# Matching an acidic patch: an antibody on a KH domain

The target is a KH domain-containing protein from Gloeobacterales, and the sequence used may be only one domain of it. The site poses a mixed problem. Acidic side chains crowd one part, asking for positive charge, while a greasy strand and a proline nearby ask for snug, water-shedding contact. An antibody must satisfy both at once.

All the structures are computational models, and every reported increase, decrease or neutral effect is likewise a computational estimate, not a measurement. Whether any of these antibodies binds in reality is unknown.

Target sequence: MVVNPDSVRPDYRQLTIFLVKPLLDSPEQLVVSSETTLGGRRIRLRIAFDGEDKGRVFGRGGRTINAIRALVECAGRAAEQDVNLEVYE

Starting antibody, heavy and light variable domains: VH: QVQLVQSGSEVKKPGASVTVSCKASGYTFTIRPIHWVRQAPGQGLEWIGWIHPKLDETNYGQKFEDRVSMTRETSISTAYMELRSLRSDDTAVYYCLTLIRRGGEYNVYWGQGTLVTVSS VL: DIQMTQSPSTLSASVGDRVTITCRASQTVHKWVAWYQQKPGKAPNILIYKASNLVNGVPARFSGGGSGTEFTLTISGLQPDDFATYYCQQLWSEPLTFGQGTKVEIK

Here is the predicted structure of the unmutated complex.
């Protein structure tokens, strides 16, 4: 039996917090939720933050949030996981 | 007006559990974390954790992680904090609070506090 | 965990005095510090957020300053209503820790 790779998975919650929190004017409002499905193959990340920080998190044309999404998804691919990041308000 | 109304005081024996409720009004309950803080008699303030009502996500201080559970009932805008395996040093006033930024104004709204006394 | 250390623990002062309370963080919290006033038997009330912003309705004699690891609350022209216990809290990193408090007493 192959050794369980879960012991070397990235902490996607902490990575997401690290990337998003510096952008916020209300860091205490940041919540990151992580849900694992399909036996660990899919990670659903959901973030919530103060609505007045939306512009800071999204950036011009959504470029900031898209870069954050790409980094988190890339970390997921490196660990053979399908990671999806959704913004909730 | 934002208001947080807590359940009444409780007297408990060591080893028991207590649940404190916090009913919110005057703002959108589901989009803001509810934080819990306690204050032992004559002592300072100690952060326990928060719950985000929409995401049903919690974060607990490590000191409390094994003994605390935070839940909510969104249909009645109410948060709950359960503390288990009570000890005499858990005697404190327990507060709920929420932090709200609205149109450039910032405020922190506290519940009135709930005294939990743990004694044999 | 980020520790918040207040000084002094107790401060004796007269009406009209200028008093300063200091709060030190064990690591940077940038500007994410709040100050609270608490009177016996009551919940705390926020005075200052984001280190230096006065909450609406708080008297102008209260002011806050600092960033990084060192923060101050200043009361210019102390009034009878200001005899209370004051707490700082950092809002940068969980657990969202408080200072141990500073009791301001009448001399």

Residues are numbered sequentially along each chain. On the target, the acids are Asp25, Glu28, Asp50, Glu52 and Asp53; Val31 and Pro27 offer greasy surface. Each round made two replacements in the parent, the best design so far.

## The heavy-chain loops over the acids

Round 1 combined heavy-chain R32Y, in the first loop, with heavy-chain Y106Q, in the third. Arg32 had hydrogen-bonded to target Gln29 and formed a salt bridge with Asp50; Tyr106 had hydrogen-bonded to Glu28. The variant's modelled grip on the target loosened, and the parent stayed. Tyr32 only brushed Gln29 and Asp50, and Gln106 only grazed Ser26. Fewer polar contacts with the target may explain the drop, but the pair cannot be split.

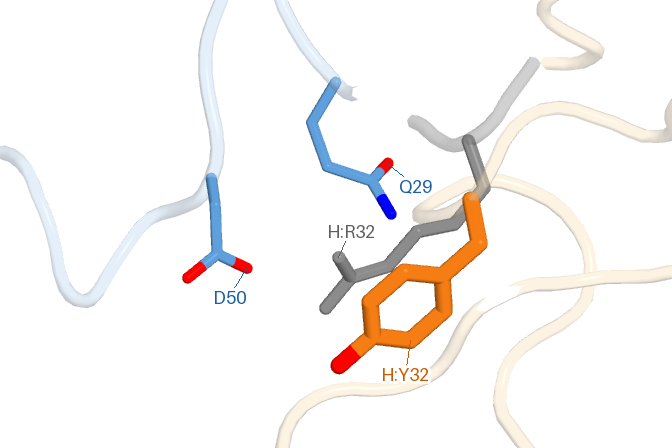
Heavy-chain R32Y near target Gln29 and Asp50, with the old side chain gray, the new one orange and the target's residues blue. The close-ups each come from a single predicted structure, whose polar contacts are dashed; the discussion ignores those that don't recur across predictions.

Round 2 joined heavy-chain P33L to heavy-chain R101Y. Pro33 had skimmed Glu28, Gln29 and Val31. Arg101, in the third loop, had made salt bridges with Asp25, Asp50, Glu52 and Asp53, with the like-charged Arg56 close by. As a variant of the parent, this was a weaker binder by prediction, and it was dropped. Leu33 settled against Gln29, but Tyr101 kept only packing on Asp25, and Gly103 lost its backbone hydrogen bond to Glu52. The contacts do not show how much each replacement contributed.

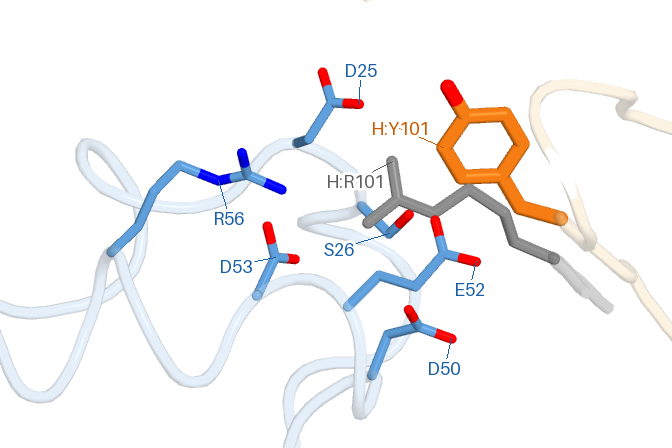
Heavy-chain R101Y near target Asp25, Ser26, Asp50, Glu52, Asp53 and Arg56.

Round 3 set heavy-chain R101H beside heavy-chain K54Y. Lys54, in the second loop, had rested on target Tyr88; Arg101 had its four salt bridges. Modelled in complex with the target, the variant was seemingly no different as a binder, and the parent was kept. Tyr54 still covered Tyr88, while His101 merely skirted the acids. Light-chain Lys50 gained a hydrogen bond to the backbone of Asp25, and heavy-chain Leu55 reached Ser33. Histidine is mostly uncharged at neutral pH, so a penalty might have been expected; the contacts do not clearly explain its absence.

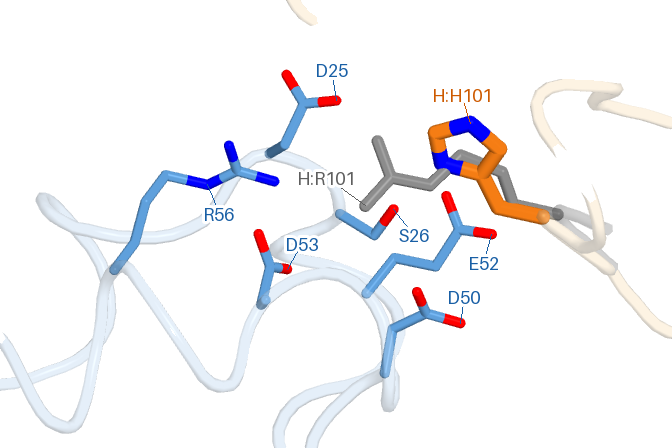
Heavy-chain R101H near target Asp25, Ser26, Asp50, Glu52, Asp53 and Arg56.

Round 4 tried heavy-chain Y106R with light-chain K50T. Tyr106 had hydrogen-bonded to Glu28, and Lys50, in the second light-chain loop, had formed a salt bridge with Asp25. Predicted affinity went up, and both replacements were carried forward. Arg106 took over Asp25 with a salt bridge, packing and a hydrogen bond to its backbone, and also bonded to Ser26. Thr50 made no steady contact, but light-chain Lys31 now paired with Asp25. An arginine's positive charge plausibly suits this acidic corner better than tyrosine does.

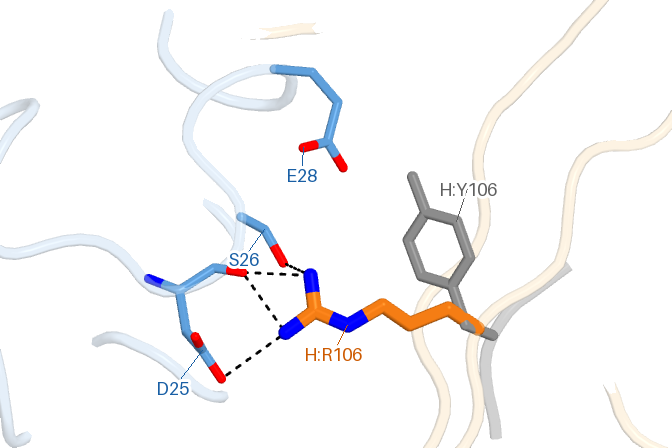
Heavy-chain Y106R near target Asp25, Ser26 and Glu28.

## The strand and the third heavy-chain loop

Round 5 introduced heavy-chain E57N and G103V. Glu57, in the second loop, had lain against Val31 and Ser33; Gly103 had made a backbone hydrogen bond to Glu52. With this pair, computed affinity fell steeply, and the parent stood. The model could not place the variant reliably, leaving no new contacts to interpret. Valine, branched near the backbone, makes a loop stiffer than glycine does, which may have contributed.

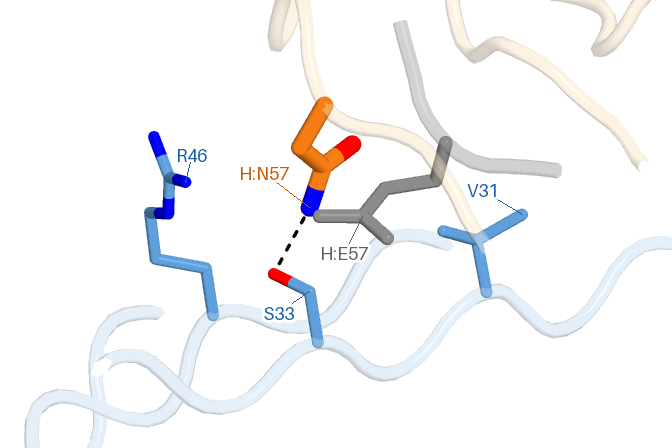
Heavy-chain E57N near target Val31, Ser33 and Arg46.

Round 6 matched heavy-chain R32N with R106Y, which restored the starting tyrosine. Arg32 had touched Gln29 and Asp50, and Arg106 had held Asp25 and Ser26. Assessed computationally, the variant underperformed the parent by a wide margin and was set aside. Asn32 just reached Gln29; Tyr106 recovered its hydrogen bond to Glu28. Arg101 lost its salt bridges with Asp25, Asp50 and Glu52. Losing the positive charge at 106, among so many acids, probably contributed, though the two replacements were not separated.

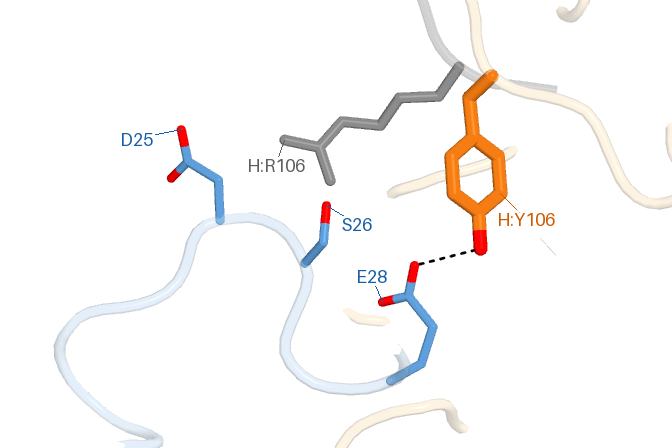
Heavy-chain R106Y near target Asp25, Ser26 and Glu28.

Round 7 changed heavy-chain Leu99 and light-chain Lys31, as L99Y and K31F. Leu99 had covered Glu28 and made a backbone hydrogen bond to Gln29; Lys31, in the first light-chain loop, had paired with Asp25. The modelled grip loosened greatly, and the parent remained. Tyr99 kept both of Leu99's contacts, whereas Phe31 found no steady partner. Light-chain Tyr49 and Glu94 gained contacts with Glu28 and Arg13. Phenylalanine cannot replace lysine's charge opposite Asp25, which may account for part of the loss.

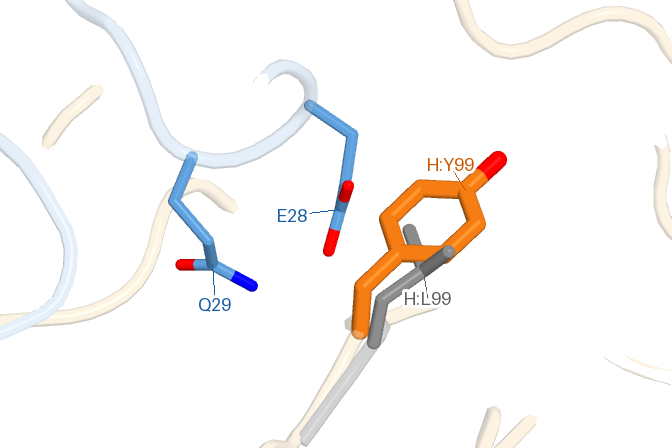
Heavy-chain L99Y near target Glu28 and Gln29.

## The light-chain edge

Round 8 put light-chain W32Y together with heavy-chain G103N. Trp32, in the first light-chain loop, had lain on Asp25 and Pro27; Gly103 had its backbone bond to Glu52. As a variant of the parent, this was predicted to be an equally effective binder, so nothing was carried forward. Asn103 kept the backbone bond. Tyr32 stayed on Pro27 and hydrogen-bonded to the backbone of Leu24, while Arg106 no longer packed against Asp25. Tyrosine probably served because it too offers an aromatic face.

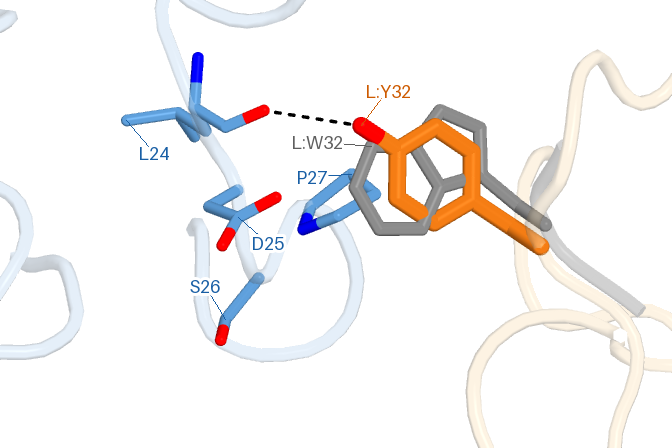
Light-chain W32Y near target Leu24, Asp25, Ser26 and Pro27.

Round 9 tested light-chain W32I and heavy-chain L99E. Trp32 had covered Asp25 and Pro27; Leu99 had sat against Glu28 and bonded to Gln29 through its backbone. In its modelled complex, the variant was seemingly a far weaker binder, and the parent held. No dependable placement emerged, so there were no new contacts to read. Glutamate at 99 would bring negative charge towards Glu28, a plausible source of repulsion.

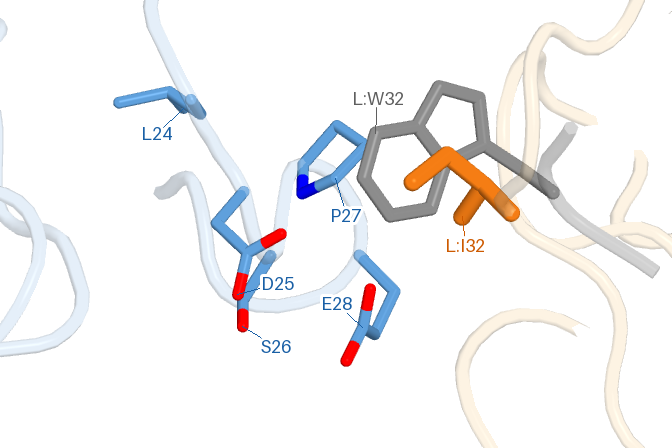
Light-chain W32I near target Leu24, Asp25, Ser26, Pro27 and Glu28.

## The second heavy-chain loop on the strand

Round 10 trimmed two side chains, with heavy-chain H52A and E57S. His52 had rested on Val31, and Glu57 on Val31 and Ser33. Predicted affinity stayed about the same, and the parent was retained. Ala52 still met Val31, while Ser57 made only fleeting contact with the strand. The strand seemingly tolerated smaller side chains here.

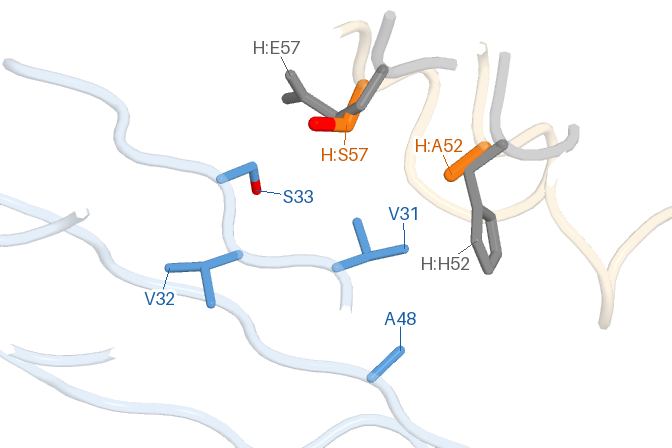
Heavy-chain H52A and E57S near target Val31, Val32, Ser33 and Ala48.

Round 11 enlarged the same area with heavy-chain H52W and added light-chain E94Y. His52 had touched Val31; Glu94, in the third light-chain loop, had grazed Arg13. With these replacements, computed affinity dropped sharply, and the parent was kept. The variant had no trustworthy placement. Tryptophan is much larger than histidine and may have been too bulky against the strand.

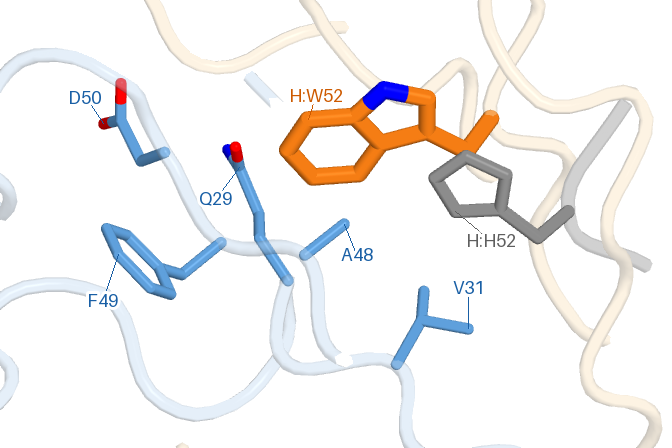
Heavy-chain H52W near target Gln29, Val31, Ala48, Phe49 and Asp50.

## Back to the first and third heavy-chain loops

Round 12 brought in heavy-chain R101P and G103A. Arg101 had held Asp25, Asp50, Glu52 and Asp53 through salt bridges and hydrogen-bonded to Ser26; Gly103 had bonded to Glu52. By calculation, the variant fell far short of the parent, which stayed. Again the model gave no reliable arrangement. Proline is rigid and uncharged, probably a poor substitute for arginine among acids.

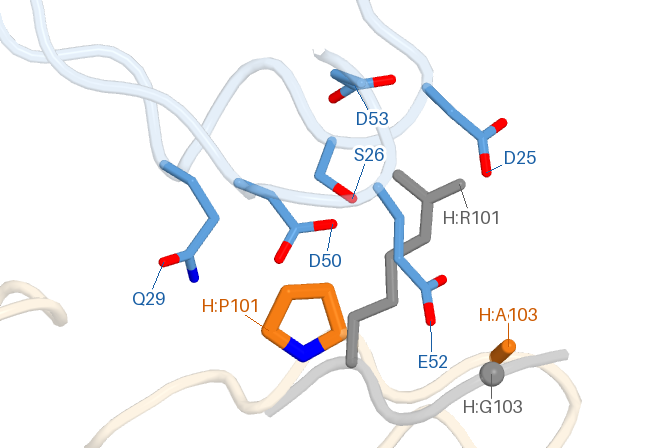
Heavy-chain R101P and G103A near target Asp25, Ser26, Gln29, Asp50, Glu52 and Asp53.

Round 13 returned to heavy-chain R32N, now with G103S. Arg32 had contacted Gln29 and Asp50, and Gly103 had bonded to Glu52. The predicted grip on the target loosened severely, and the parent was unchanged. Asn32 kept the hydrogen bond to Gln29 but lost the salt bridge with Asp50; Ser103 kept its backbone bond, and light-chain Leu91 gained packing on Glu28. These modest changes do not explain so large a loss.

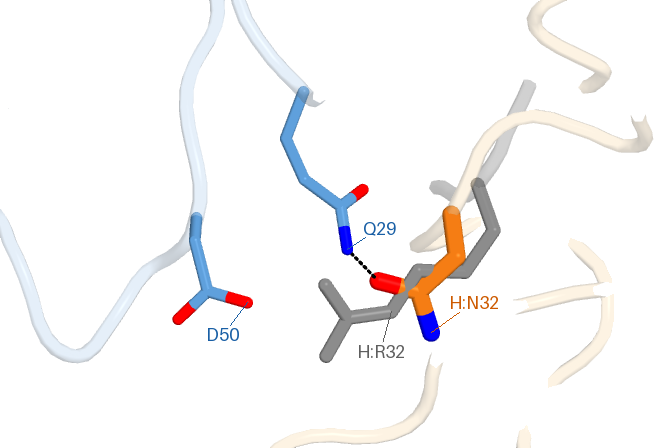
Heavy-chain R32N near target Gln29 and Asp50.

Round 14 combined two replacements seen earlier in other pairs, heavy-chain R32Y and P33L. Arg32 had its contacts with Gln29 and Asp50; Pro33 had skimmed Glu28 and Gln29. As a variant of the parent, this was predicted to be a stronger binder, and both replacements were carried forward. Tyr32 merely brushed its old partners, but Leu33 packed on Gln29 and made a backbone hydrogen bond to it. Glu57 gained a hydrogen bond to Tyr88, while a few packing contacts vanished. Leu33's new hold on Gln29 may have outweighed the lost salt bridge.

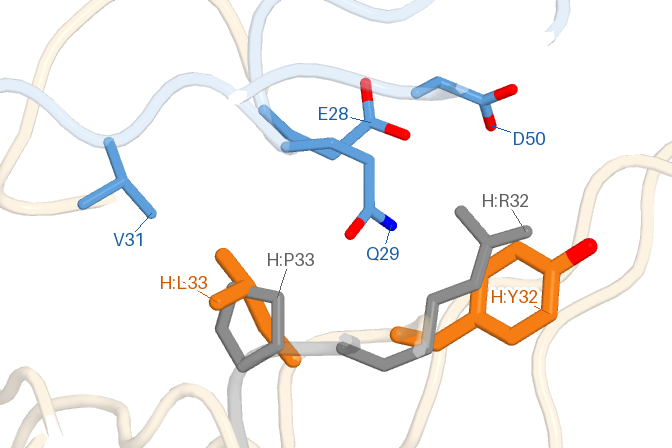
Heavy-chain R32Y and P33L near target Glu28, Gln29, Val31 and Asp50.

## The rims of the interface

Round 15 paired light-chain W32R with heavy-chain L55M. Trp32 had lain on Asp25 and Pro27, and Leu55, in the second loop, on Tyr88. Modelled on the target, the variant was seemingly a weaker binder, and the parent stayed. Yet Arg32 gained a salt bridge with Asp25, and Met55 spread over Val31, Arg46 and Tyr88. Among the losses were Leu33's backbone bond to Gln29 and Glu57's bond to Tyr88. The contacts leave the net loss unexplained.

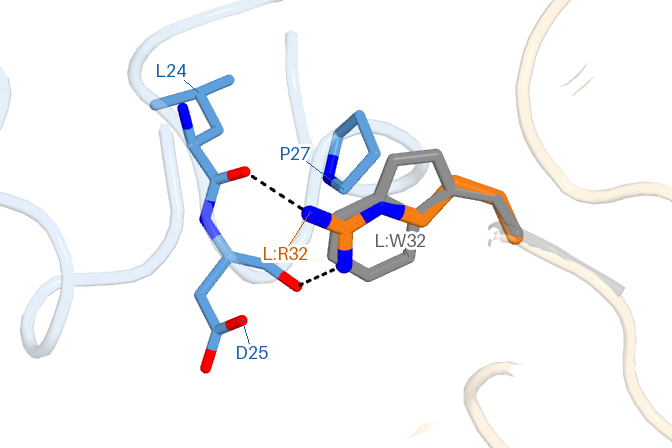
Light-chain W32R near target Leu24, Asp25 and Pro27.

Round 16 tried heavy-chain G103A with light-chain L96F. Gly103 had bonded to Glu52 through its backbone; Leu96, in the third light-chain loop, had grazed Glu28. Predicted affinity rose, and both replacements joined the parent. Ala103 all but lost Glu52, but Phe96 packed on Glu28, as did Leu91, and Arg101 gained a salt bridge with Asp50. Phenylalanine's larger surface may have helped cover Glu28.

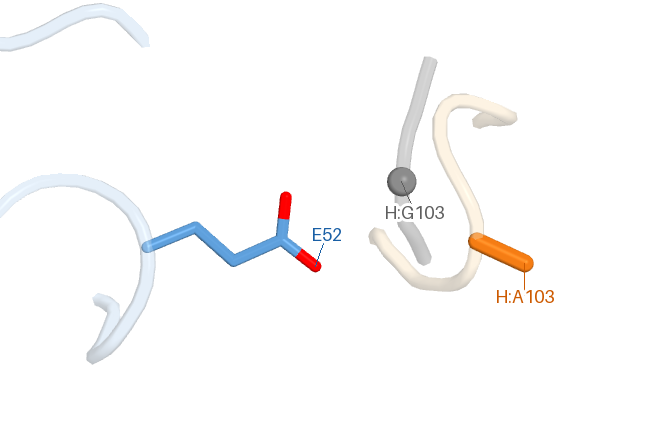
Heavy-chain G103A near target Glu52.

Round 17 placed heavy-chain L55N alongside N59D, both in the second loop. Leu55 had covered Tyr88, and Asn59 had brushed Arg13. With this pair, the computed affinity fell, and the parent was kept. Asn55 still touched Tyr88, Asp59 stayed at the fringe of Arg13, and Glu57 gained packing on Ser33. Asparagine is more polar than leucine, perhaps a poorer match for Tyr88's ring.

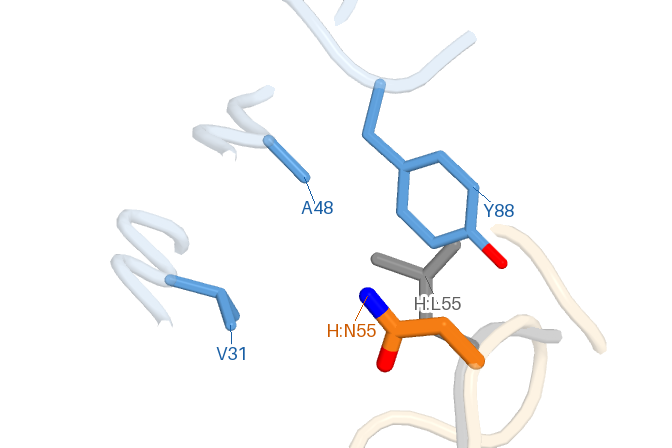
Heavy-chain L55N near target Val31, Ala48 and Tyr88.

Round 18 exchanged like charges, with heavy-chain K54R and R106K. Lys54 had grazed Glu89; Arg106 had held Asp25 and Ser26. Assessed by prediction, the variant performed like the parent, which therefore stood. Arg54 hydrogen-bonded to the backbone of Glu89. Lys106 kept its bond to the backbone of Asp25 but moved its salt bridge to Glu28. Preserved positive charge probably explains the even result.

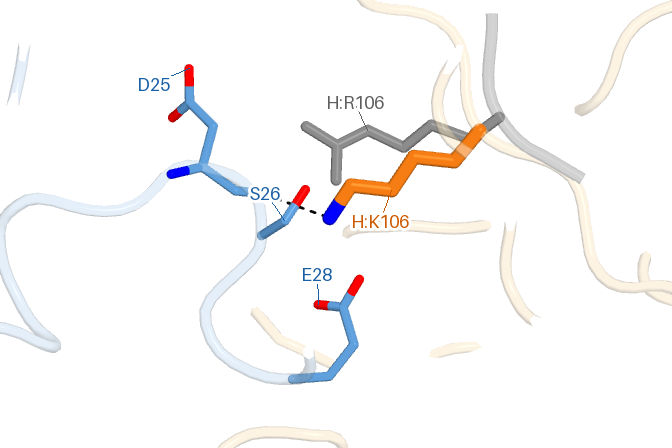
Heavy-chain R106K near target Asp25, Ser26 and Glu28.

The best design was therefore the parent left by round 16, carrying heavy-chain R32Y, P33L, G103A and Y106R with light-chain K50T and L96F. It was predicted to bind far more strongly than the starting antibody.

Best design, heavy and light variable domains: VH: QVQLVQSGSEVKKPGASVTVSCKASGYTFTIYLIHWVRQAPGQGLEWIGWIHPKLDETNYGQKFEDRVSMTRETSISTAYMELRSLRSDDTAVYYCLTLIRRAGERNVYWGQGTLVTVSS VL: DIQMTQSPSTLSASVGDRVTITCRASQTVHKWVAWYQQKPGKAPNILIYTASNLVNGVPARFSGGGSGTEFTLTISGLQPDDFATYYCQQLWSEPFTFGQGTKVEIK

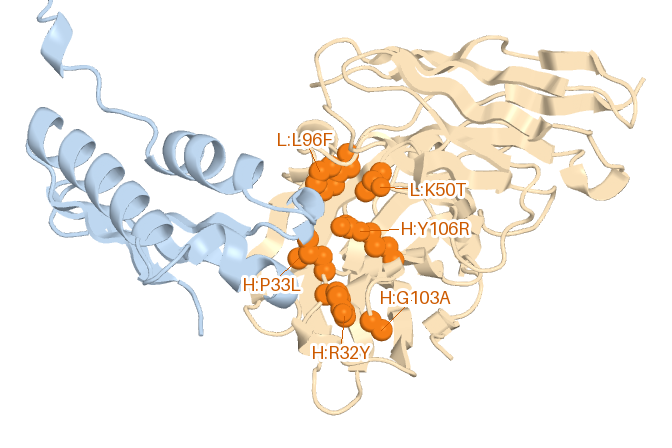
The whole final complex, with the target pale blue, the binder pale orange and the side chains that differ from the start shown as orange spheres.

## What this target wants from a binder

The predictions favor positive charge facing the acids. At heavy-chain 106, arginine came in with a gain and lysine held level, whereas glutamine and tyrosine appeared in weaker pairs. Arginine at 101 reaches four acids, and proline or tyrosine there accompanied losses; histidine's even result cautions against calling it indispensable. Light-chain Lys31 is worth keeping opposite Asp25.

They also favor an aromatic residue at light-chain 32, beside Pro27, where tryptophan and tyrosine fared better than isoleucine or arginine. Leucine is the safest choice at heavy-chain 99 and 55, and a small or medium side chain at 52, not tryptophan. Leucine at heavy-chain 33 and phenylalanine at light-chain 96 look useful, though each gained only alongside a partner.

Some positions depend on context. Heavy-chain 32 accepted tyrosine beside Leu33, but asparagine fell short in both its pairs. Position 103 took alanine or asparagine in some pairs, while valine is best avoided. Position 54 is forgiving. Because replacements always came in twos, these are leanings to test one at a time, not settled rules.